The target was the N-terminal domain of a SirB1-type protein, or a segment containing it, from unclassified Candidatus Rokubacteria. Its site was a largely helical surface, with nonpolar side chains in the middle and arginines and loops around the rim.

Target sequence: MLVRRLGIPITLSVVTMEVGRRVGLAVEGVGLPAHFVVAAAVDGAQVVMDPFGGGRAIDRSEAEAIVARAAGRPVKLTDAHFAKATRAEIVTRMLNNLKGIYAHRRQWEKALAVIDRLLVIEEGDADLLRERASALVRLRRKTAPLN

The starting design was a three-helix minibinder of 66 residues: MSRSSSRSRLEMLQEVARFLSNLASRRNPREFRRSVFQLLEAFGDDDDDDDDSEEIIELIAEQFEQ

A model of the two together, with the target as the first chain:
Amino acid sequence: MLVRRLGIPITLSVVTMEVGRRVGLAVEGVGLPAHFVVAAAVDGAQVVMDPFGGGRAIDRSEAEAIVARAAGRPVKLTDAHFAKATRAEIVTRMLNNLKGIYAHRRQWEKALAVIDRLLVIEEGDADLLRERASALVRLRRKTAPLN
Amino acid sequence: MSRSSSRSRLEMLQEVARFLSNLASRRNPREFRRSVFQLLEAFGDDDDDDDDSEEIIELIAEQFEQ
């Protein structure tokens, strides 16, 4: 998994959800610790599958193994972990990935734009406000003549 | 029809996910991005009133920008 493809598990899952929507299959996102998968409703039953793992259907034991590898520690999954991921949760995860990419590449204008979008979702978040101020300072030094 | 239809759609979705997973493993971001949008187009038109899908699709495109 390449760093510049940050959020590959969530990206593959989101594309899978969108294709599901277009073909008329209800597919929801499932945010696992350190991983992201999908669940489809088929004949009244939930089928969990891992788009990052090639679309393989997985049971809870397999999900725990995947999460344990990704998190670097054993994780016991509960029914709450398999709740539908909200749109806000999905967008927040994707924006945090972009924030990391833009900050790493020193693209402060784009980082600032992403931080502002995150603040719409997490209004007043102190860490985001601090990061925003830092990005503004760095953008000013990069682009504005201070003399 | 609905029983067969739902299982058939799930199997199609699994094939799509397998294709995308294999493509992602080849480490070609531009080809991956192009293939994602070609795939979405092939599976029909977007719903005109689904602004949430549009935002998420834009985020996908943005993640492949250098």
């Amino acid at each position: 998994m390449l760093v510049r493809r940050l959020g590959i598990p969530i990206t593959l899952s989101v594309v899978t959800m969108e294709v599901g929507r277009r073909v008329g299959l209800a597919v929801e996102g499932v945010g696992l610790p350190a991983h992201f998968v999908v669940a489809a409703a088929v004949d009244g039953a939930q089928v969990v599958m891992d788009p990052f793992g090639g679309g393989r259907a997985i049971d809870r034991s397999e999900a725990e193994a995947i999460v344990a590898r990704a998190a670097g520690r054993p994780v016991k999954l509960t029914d709450a972990h398999f709740a539908k991921a909200t749109r806000a949760e999905i967008v927040t995860r994707m924006l945090n990935n972009l924030k990391g990419i833009y900050a790493h590449r020193r693209q402060w204008e784009k980082a600032l734009a992403v931080i502002d979008r995150l603040l719409v979702i997490e209004e007043g978040d102190a860490d985001l406000l601090r990061e925003r101020a830092s990005a503004l300072v760095r953008l000013r030094r990069k682009t504005a003549p201070l003399n | 029809m609905s029983r067969s239809s739902s299982r058939s759609r799930l199997e199609m979705l699994q094939e799509v996910a397998r294709f995308l997973s294999n493509l992602a493993s080849r480490r070609n971001p531009r080809e991956f991005r192009r293939s994602v949008f070609q795939l979405l187009e092939a599976f029909g038109d977007d719903d005109d009133d689904d602004d949430d899908s549009e935002e998420i699709i834009e985020l996908i495109a943005e993640q492949f920008e250098q």

All structures and binding outcomes described here were computed, and none was measured. Each variant was built on the best design so far, the working design, and compared with it.

Under p.Ala24Lys/p.Gln66His, predicted binding to the target was impaired. Binder Lys24 reached target Leu12 and Phe52, where alanine had made no lasting contact. Binder His66 lay against target Ile101 and Tyr102 and hydrogen-bonded to Arg105, which the glutamine had only grazed. Helix 1, however, lost some packing on target Leu25 and Thr16, which may have outweighed these additions.

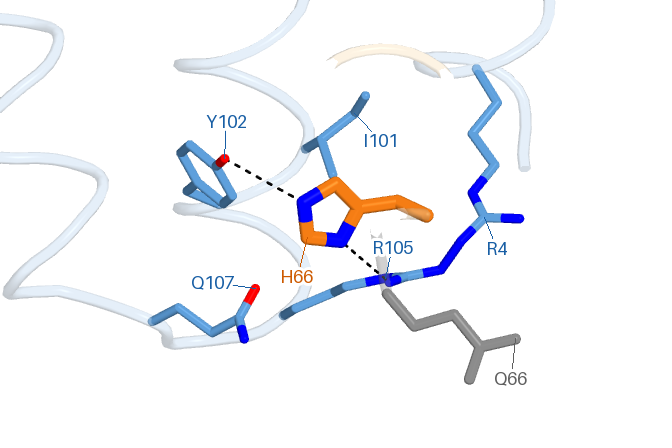
Binder p.Gln66His near target Ile101, Tyr102 and Arg105, with the old side chain gray, the new one orange and target residues blue. Throughout, dashed lines are the polar contacts of just the one model drawn; only those that persist from model to model count as bonds in the text.

Relative to the working design, p.Val36Trp/p.Glu62Phe was expected to bind far worse. Binder Trp36 met only target Val15, as the valine had. Binder Phe62 stayed against target Leu98 but gave up the glutamate's hydrogen bond to Tyr102 and salt bridge with Arg117. Losing those polar partners was a plausible cost, though the tryptophan's bulk may also have mattered.

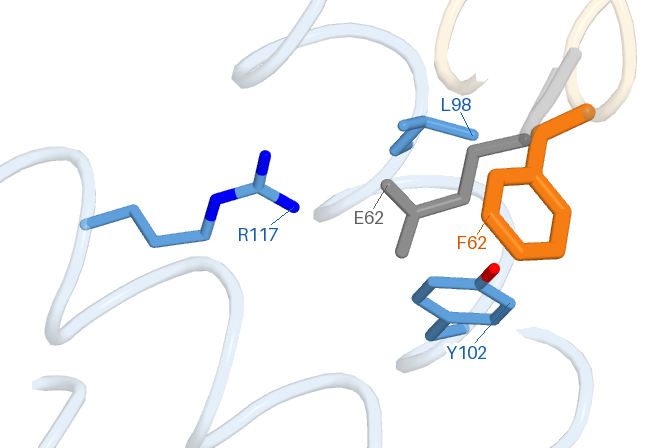
Binder p.Glu62Phe with target Leu98, Tyr102 and Arg117.

By the model's reckoning, the p.Gln63Met/p.Phe64Leu variant was a stronger binder than the working design. Binder Gln63 had hydrogen-bonded to target Thr11 and the Met94 backbone; methionine instead settled among target Gly7, Met94, Asn97 and Leu98. Binder Leu64 kept the phenylalanine's contact with target Thr11. The pocket may have preferred nonpolar filling to an amide that must shed water, although the replacements were not tested separately. This became the working design.

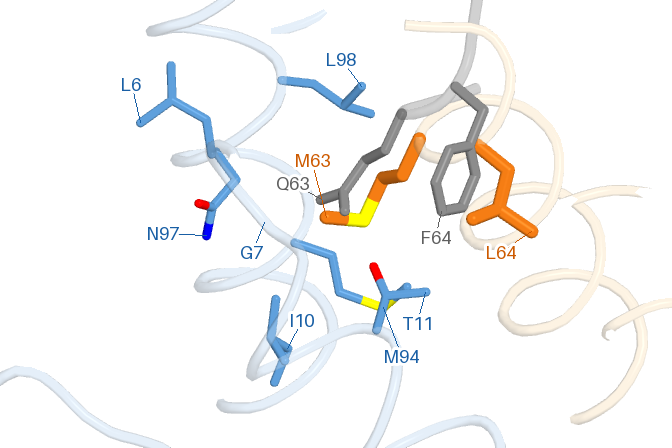
Binder p.Gln63Met/p.Phe64Leu among target Gly7, Thr11, Met94, Asn97 and Leu98.

Modelled binding after p.Ser6Leu/p.Arg7Ile was on par with that of the working design. Binder position 6 remained at the edge of contact, while Ile7 lost the arginine's salt bridge with target Asp43 and most of its contact with Val42. Binder Arg3 took over the pairing with target Asp43, perhaps compensating. Neither replacement was kept.

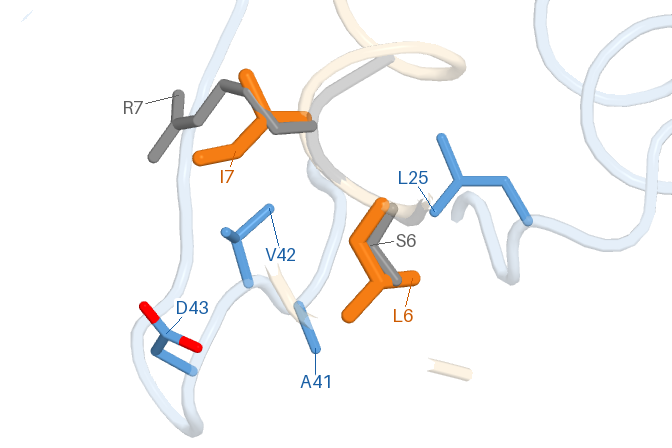
Binder p.Ser6Leu/p.Arg7Ile beside target Leu25, Val42 and Asp43.

When p.Ala17Gln/p.Gln66Ile was introduced, predicted binding declined. Binder Ala17 had rested on target Pro51, and glutamine extended to Thr16, Met49 and Gly55 as well. In the working design, binder Gln66 made side-chain hydrogen bonds to target Tyr102 and Arg105, which isoleucine could not reproduce. Either crowding at position 17 or those missing bonds could have been responsible.

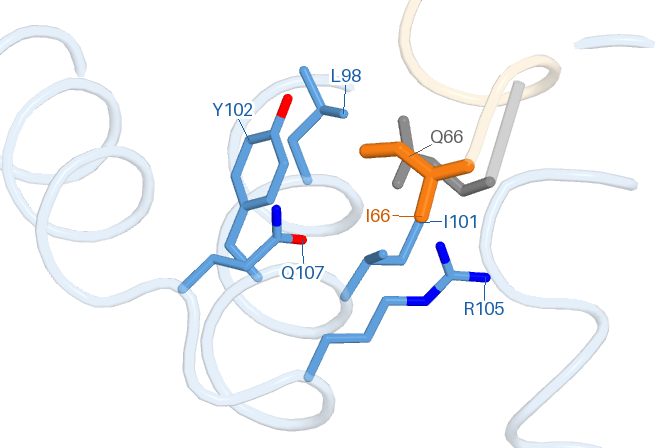
Binder p.Gln66Ile with target Ile101, Tyr102 and Arg105.

Computed binding under p.Pro29Ala/p.Ile57Thr was impaired. Binder position 29 had no persistent target contact in either form. Binder Thr57 exchanged the isoleucine's packing against target Glu18 for a hydrogen bond to Arg22. Farther along helix 3, binder Met63 and Leu64 lost contact with target Gly7 and Thr11, suggesting a less well seated helix.

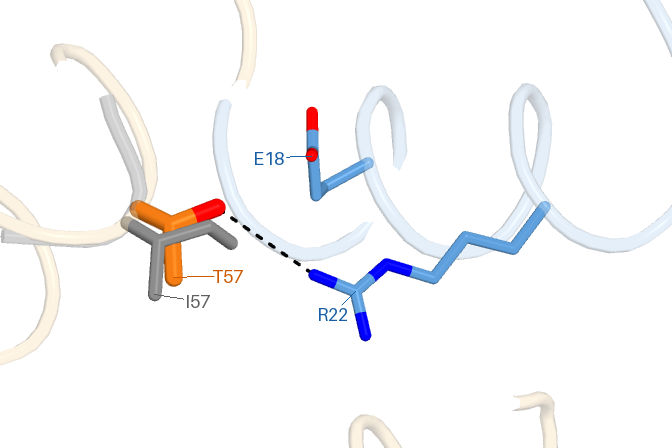
Binder p.Ile57Thr near target Glu18 and Arg22.

Compared with the working design, p.Arg18Lys/p.Ile57Leu was predicted to bind about equally well. Binder Lys18 only brushed target Gly54, where the arginine had rested, while binder Leu57 preserved the contact with target Glu18. A similarly sized nonpolar residue apparently sufficed at position 57. The working design stayed unchanged.

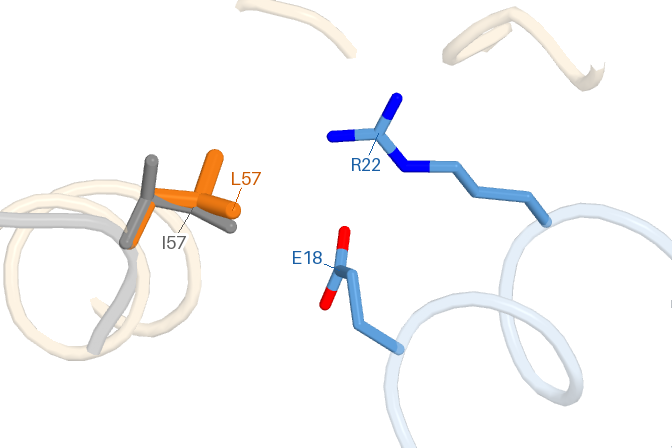
Binder p.Ile57Leu near target Glu18 and Arg22.

The model judged the p.Asp48Tyr/p.Leu59Phe variant a weaker binder. Binder Asp48 had scarcely reached target Arg21, and tyrosine found no stable partner. Binder Leu59 had sat on target Val91 and Met94; phenylalanine kept Met94 but traded Val91 for Leu95 and Leu98. Binder Ile57 and Ile60 also lost contacts, so the ring may have disturbed the fit of helix 3.

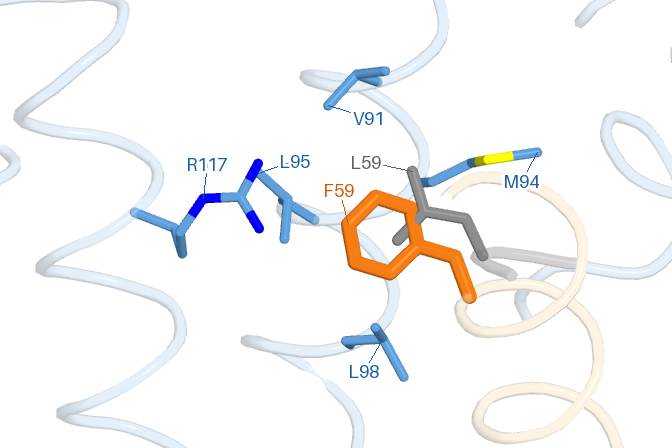
Binder p.Leu59Phe among target Val91, Met94, Leu95 and Leu98.

After p.Leu59Met/p.Ile60Phe, expected binding was worse than that of the working design. Binder Met59 likewise left target Val91 for Leu95 and Leu98. Binder Phe60 met target Thr11 instead of Val14 and Val15, which the isoleucine had covered. Both replacements were nonpolar, implying that shape mattered here as well as hydrophobicity.

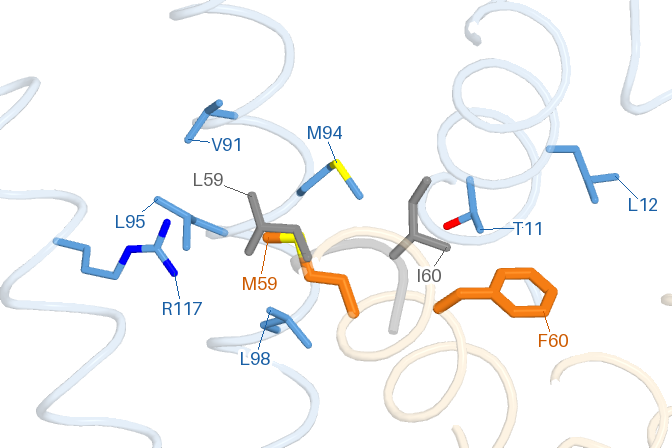
Binder p.Leu59Met/p.Ile60Phe with target Thr11, Val91, Met94, Leu95 and Leu98.

With p.Arg7Lys/p.Leu20Ser introduced, modelled binding fell sharply. Binder Lys7 lost the arginine's hold on target Val42 and Asp43. Binder Ser20 hydrogen-bonded to target Thr16 in place of the leucine's packing against Leu12, and binder Leu13 came away from target Val19 and Gly20. Since losing binder Arg7 had been tolerated earlier, the small polar residue at position 20 seemed the likelier cause.

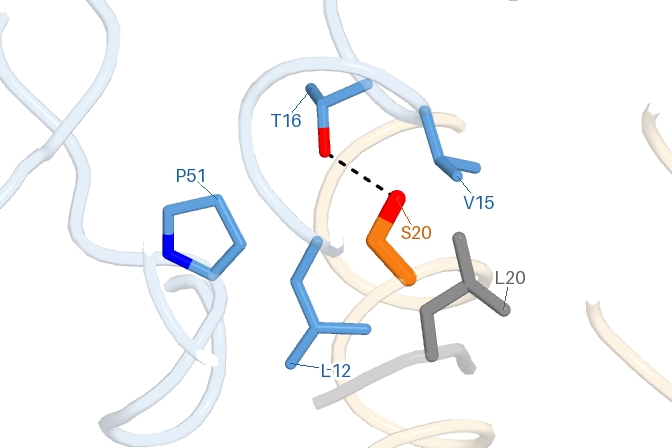
Binder p.Leu20Ser near target Leu12, Val15 and Thr16, with the old binder laid onto the new pose.

Under p.Leu40Gln/p.Ile60Leu, binding was predicted to be impaired. Binder Gln40 hydrogen-bonded to target Glu18 but lost the leucine's packing and backbone hydrogen bond with target Arg22. Binder Leu60 still covered target Val14 and Val15, yet binder Met63 and Leu64 each lost some contact. Either disturbance could have contributed.

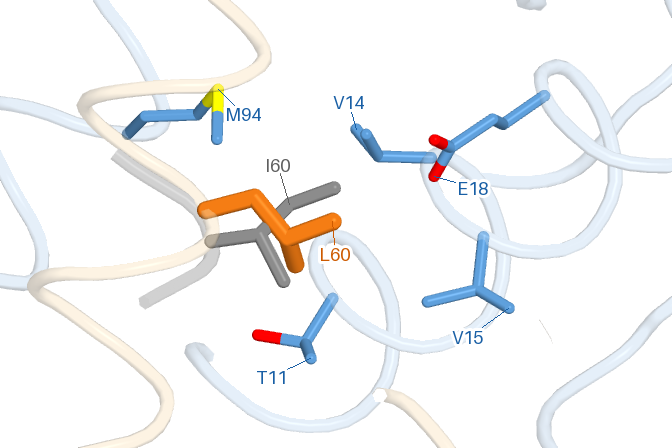
Binder p.Ile60Leu with target Thr11, Val14 and Val15.

Relative to the working design, p.Ala17Lys/p.Phe32Tyr was computed to bind far worse. Binder Lys17 lay against target Gly55 rather than Pro51, and binder Tyr32 retained little of the phenylalanine's contact with target Leu12. The whole binder shifted, rearranging helix 1's contacts. A long charged chain and an added hydroxyl may both have been hard to accommodate on these nonpolar patches.

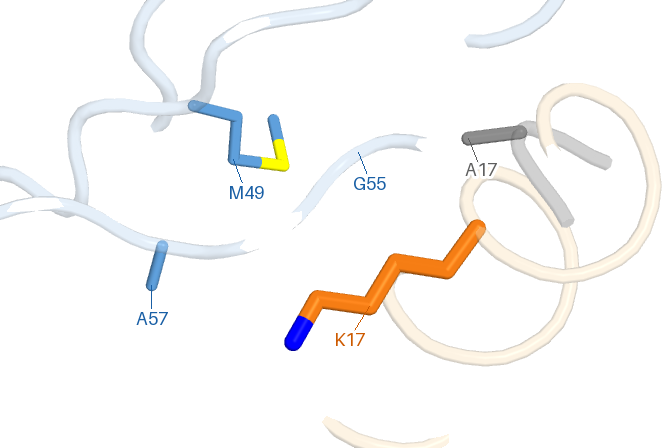
Binder p.Ala17Lys near target Met49, Gly55 and Ala57, with the old binder laid onto the new pose.

In the model, the p.Asp48Pro/p.Asp52His variant was about as good a binder as the working design. Binder Pro48 dropped an already marginal contact with target Arg21. Binder His52 lost the aspartate's salt bridge and packing with target Arg87 but kept the backbone hydrogen bond. A new salt bridge from binder Asp45 to target Arg21 may have offset this. The variant was not carried forward.

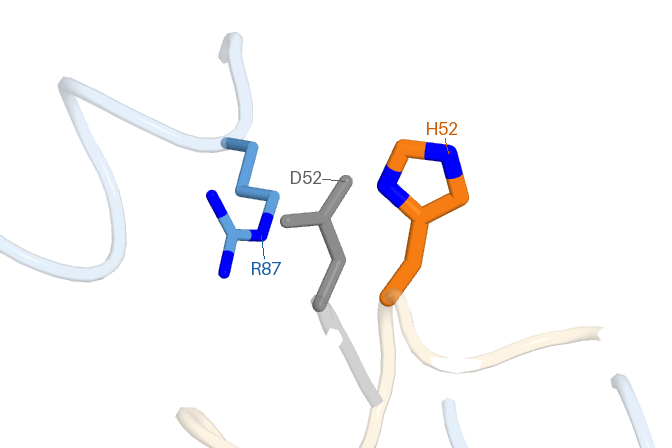
Binder p.Asp52His beside target Arg87.

Predicted binding after p.Ser21Arg/p.Met63Ile was better than that of the working design. Binder Arg21 preserved the serine's hydrogen bond to the target Phe52 backbone and laid its longer chain against Phe52 and Gly54. Binder Ile63 still occupied the pocket of target Gly7, Met94 and Leu98, without reaching Asn97. A main-chain hydrogen bond also formed between binder Ala24 and target Val3. The added loop contact, the less flexible isoleucine or both may have helped, and this became the working design.

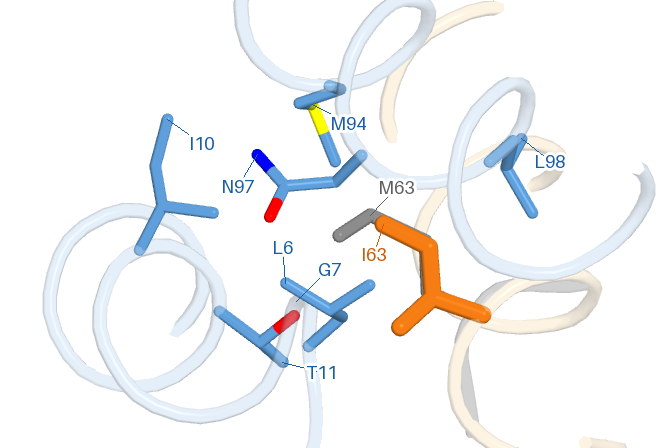
Binder p.Met63Ile among target Gly7, Met94, Asn97 and Leu98.

When p.Asn22Glu/p.Ser53Asp was introduced, computed binding declined. Binder position 22 had no regular partner before or after. Binder Ser53 had hydrogen-bonded to target Glu18 and Arg21, whereas aspartate put a negative charge beside that glutamate, making repulsion a likely explanation. The main-chain bond to target Val3 also disappeared.

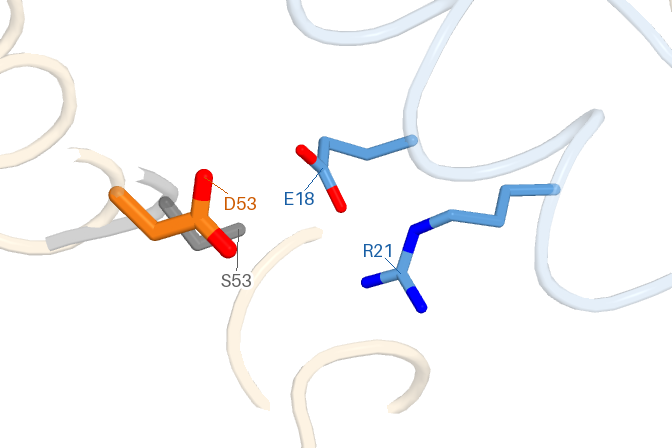
Binder p.Ser53Asp with target Glu18 and Arg21.

Modelled binding under p.Ser6Tyr/p.Ile63Lys was impaired. Binder Tyr6 touched target Leu25 rather than Val42. Binder Lys63 kept target Met94 and Leu98, lost Gly7, and hydrogen-bonded to Thr11 and Asn97. Those bonds may not have repaid the cost of partly burying a charge, consistent with the earlier gain when glutamine left this pocket.

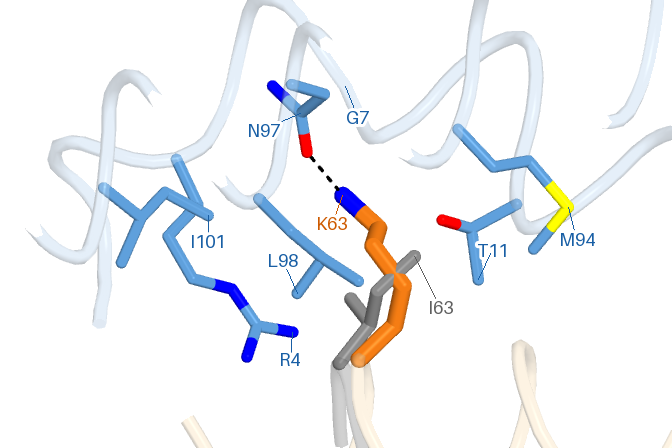
Binder p.Ile63Lys among target Gly7, Thr11, Met94, Asn97 and Leu98.

Against the working design, p.Ala17Leu/p.Gln66Glu was expected to bind worse. Binder Leu17 kept target Pro51 and added Leu12 and Gly55. Binder Glu66 only skimmed target Arg105 despite their opposite charges, losing the glutamine's packing and hydrogen bonds around Ile101, Tyr102 and Arg105. Again, extra bulk at position 17 could not be separated from the change at the terminus.

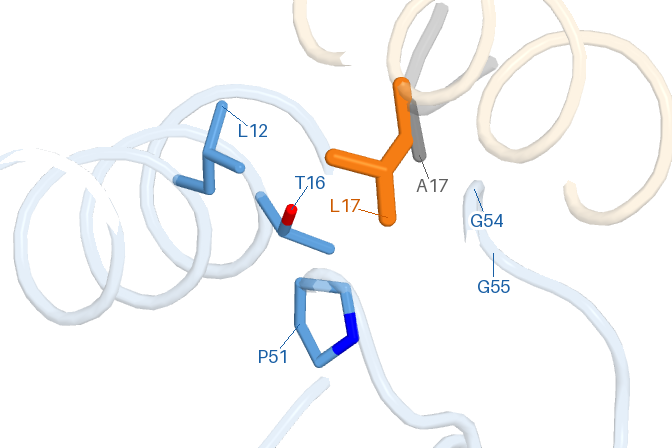
Binder p.Ala17Leu near target Leu12, Pro51 and Gly55.

By the model's estimate, the p.Arg9Phe/p.Phe43Glu variant was a much weaker binder. Binder Phe9 lay against target Val23 and Leu25 but could not supply the arginine's hydrogen bond to the Val23 backbone. Binder Phe43 had covered target Val19, Arg22 and Val23, whereas glutamate hardly reached Arg22. Uncovering that patch and losing the bond were both plausible costs.

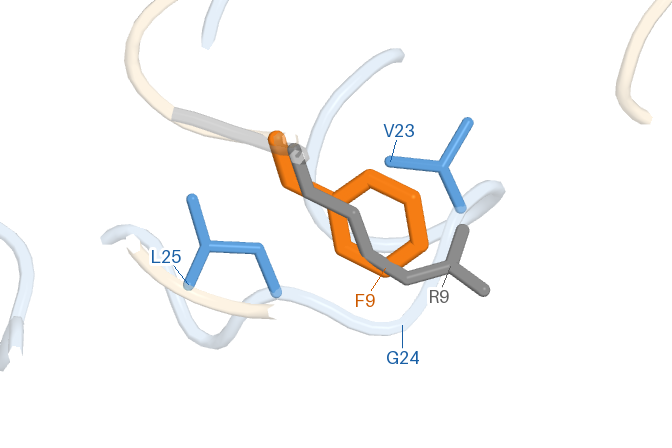
Binder p.Arg9Phe with target Val23, Gly24 and Leu25.

The best design overall carried p.Ser21Arg/p.Gln63Ile/p.Phe64Leu relative to the start. It was predicted to bind better than the starting design, and its interface was modelled with confidence.

Final sequence: MSRSSSRSRLEMLQEVARFLRNLASRRNPREFRRSVFQLLEAFGDDDDDDDDSEEIIELIAEILEQ

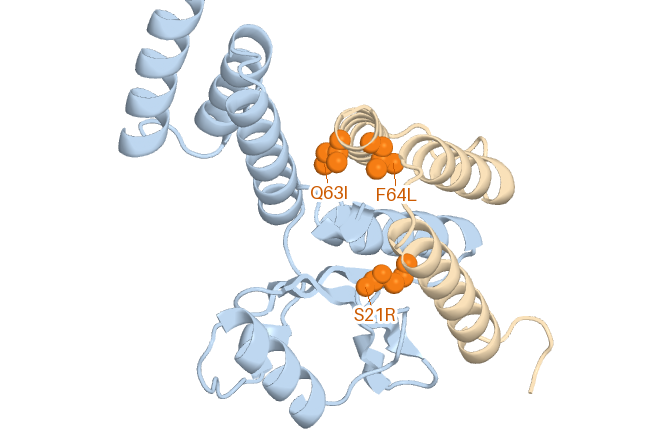
The final complex, with the target pale blue, the binder pale orange and side chains that differ from the start as orange spheres.

Because replacements always came in pairs, the preferences of single positions remained inferences. The predictions favored a nonpolar core of closely matched shape. On binder helix 3, that meant Ile or Met at 63 against target Gly7, Met94 and Leu98, with Leu64 on target Thr11, Leu59 on target Val91 and Met94, Ile60 on target Val14 and Val15, and Ile or Leu at 57. On the other binder helices, it meant a small Ala17 against target Pro51, and nonpolar Leu13, Leu20, Phe32, Leu40 and Phe43 along the target helix from Leu12 to Val23.

Around that core, the predictions favored specific polar partners: binder Arg9 and Arg21 for the backbones of target Val23 and Phe52, a neutral binder Ser53 beside target Glu18, and binder Glu62 and Gln66 by target Tyr102 and Arg105. Binder positions 6, 7, 18, 48 and 52 tolerated some change. The predictions disfavored variants with more bulk at 17, aromatic rings at 59, 60 or 62, polar or charged groups in the core, or an acid beside target Glu18, even when the variant gained new contacts.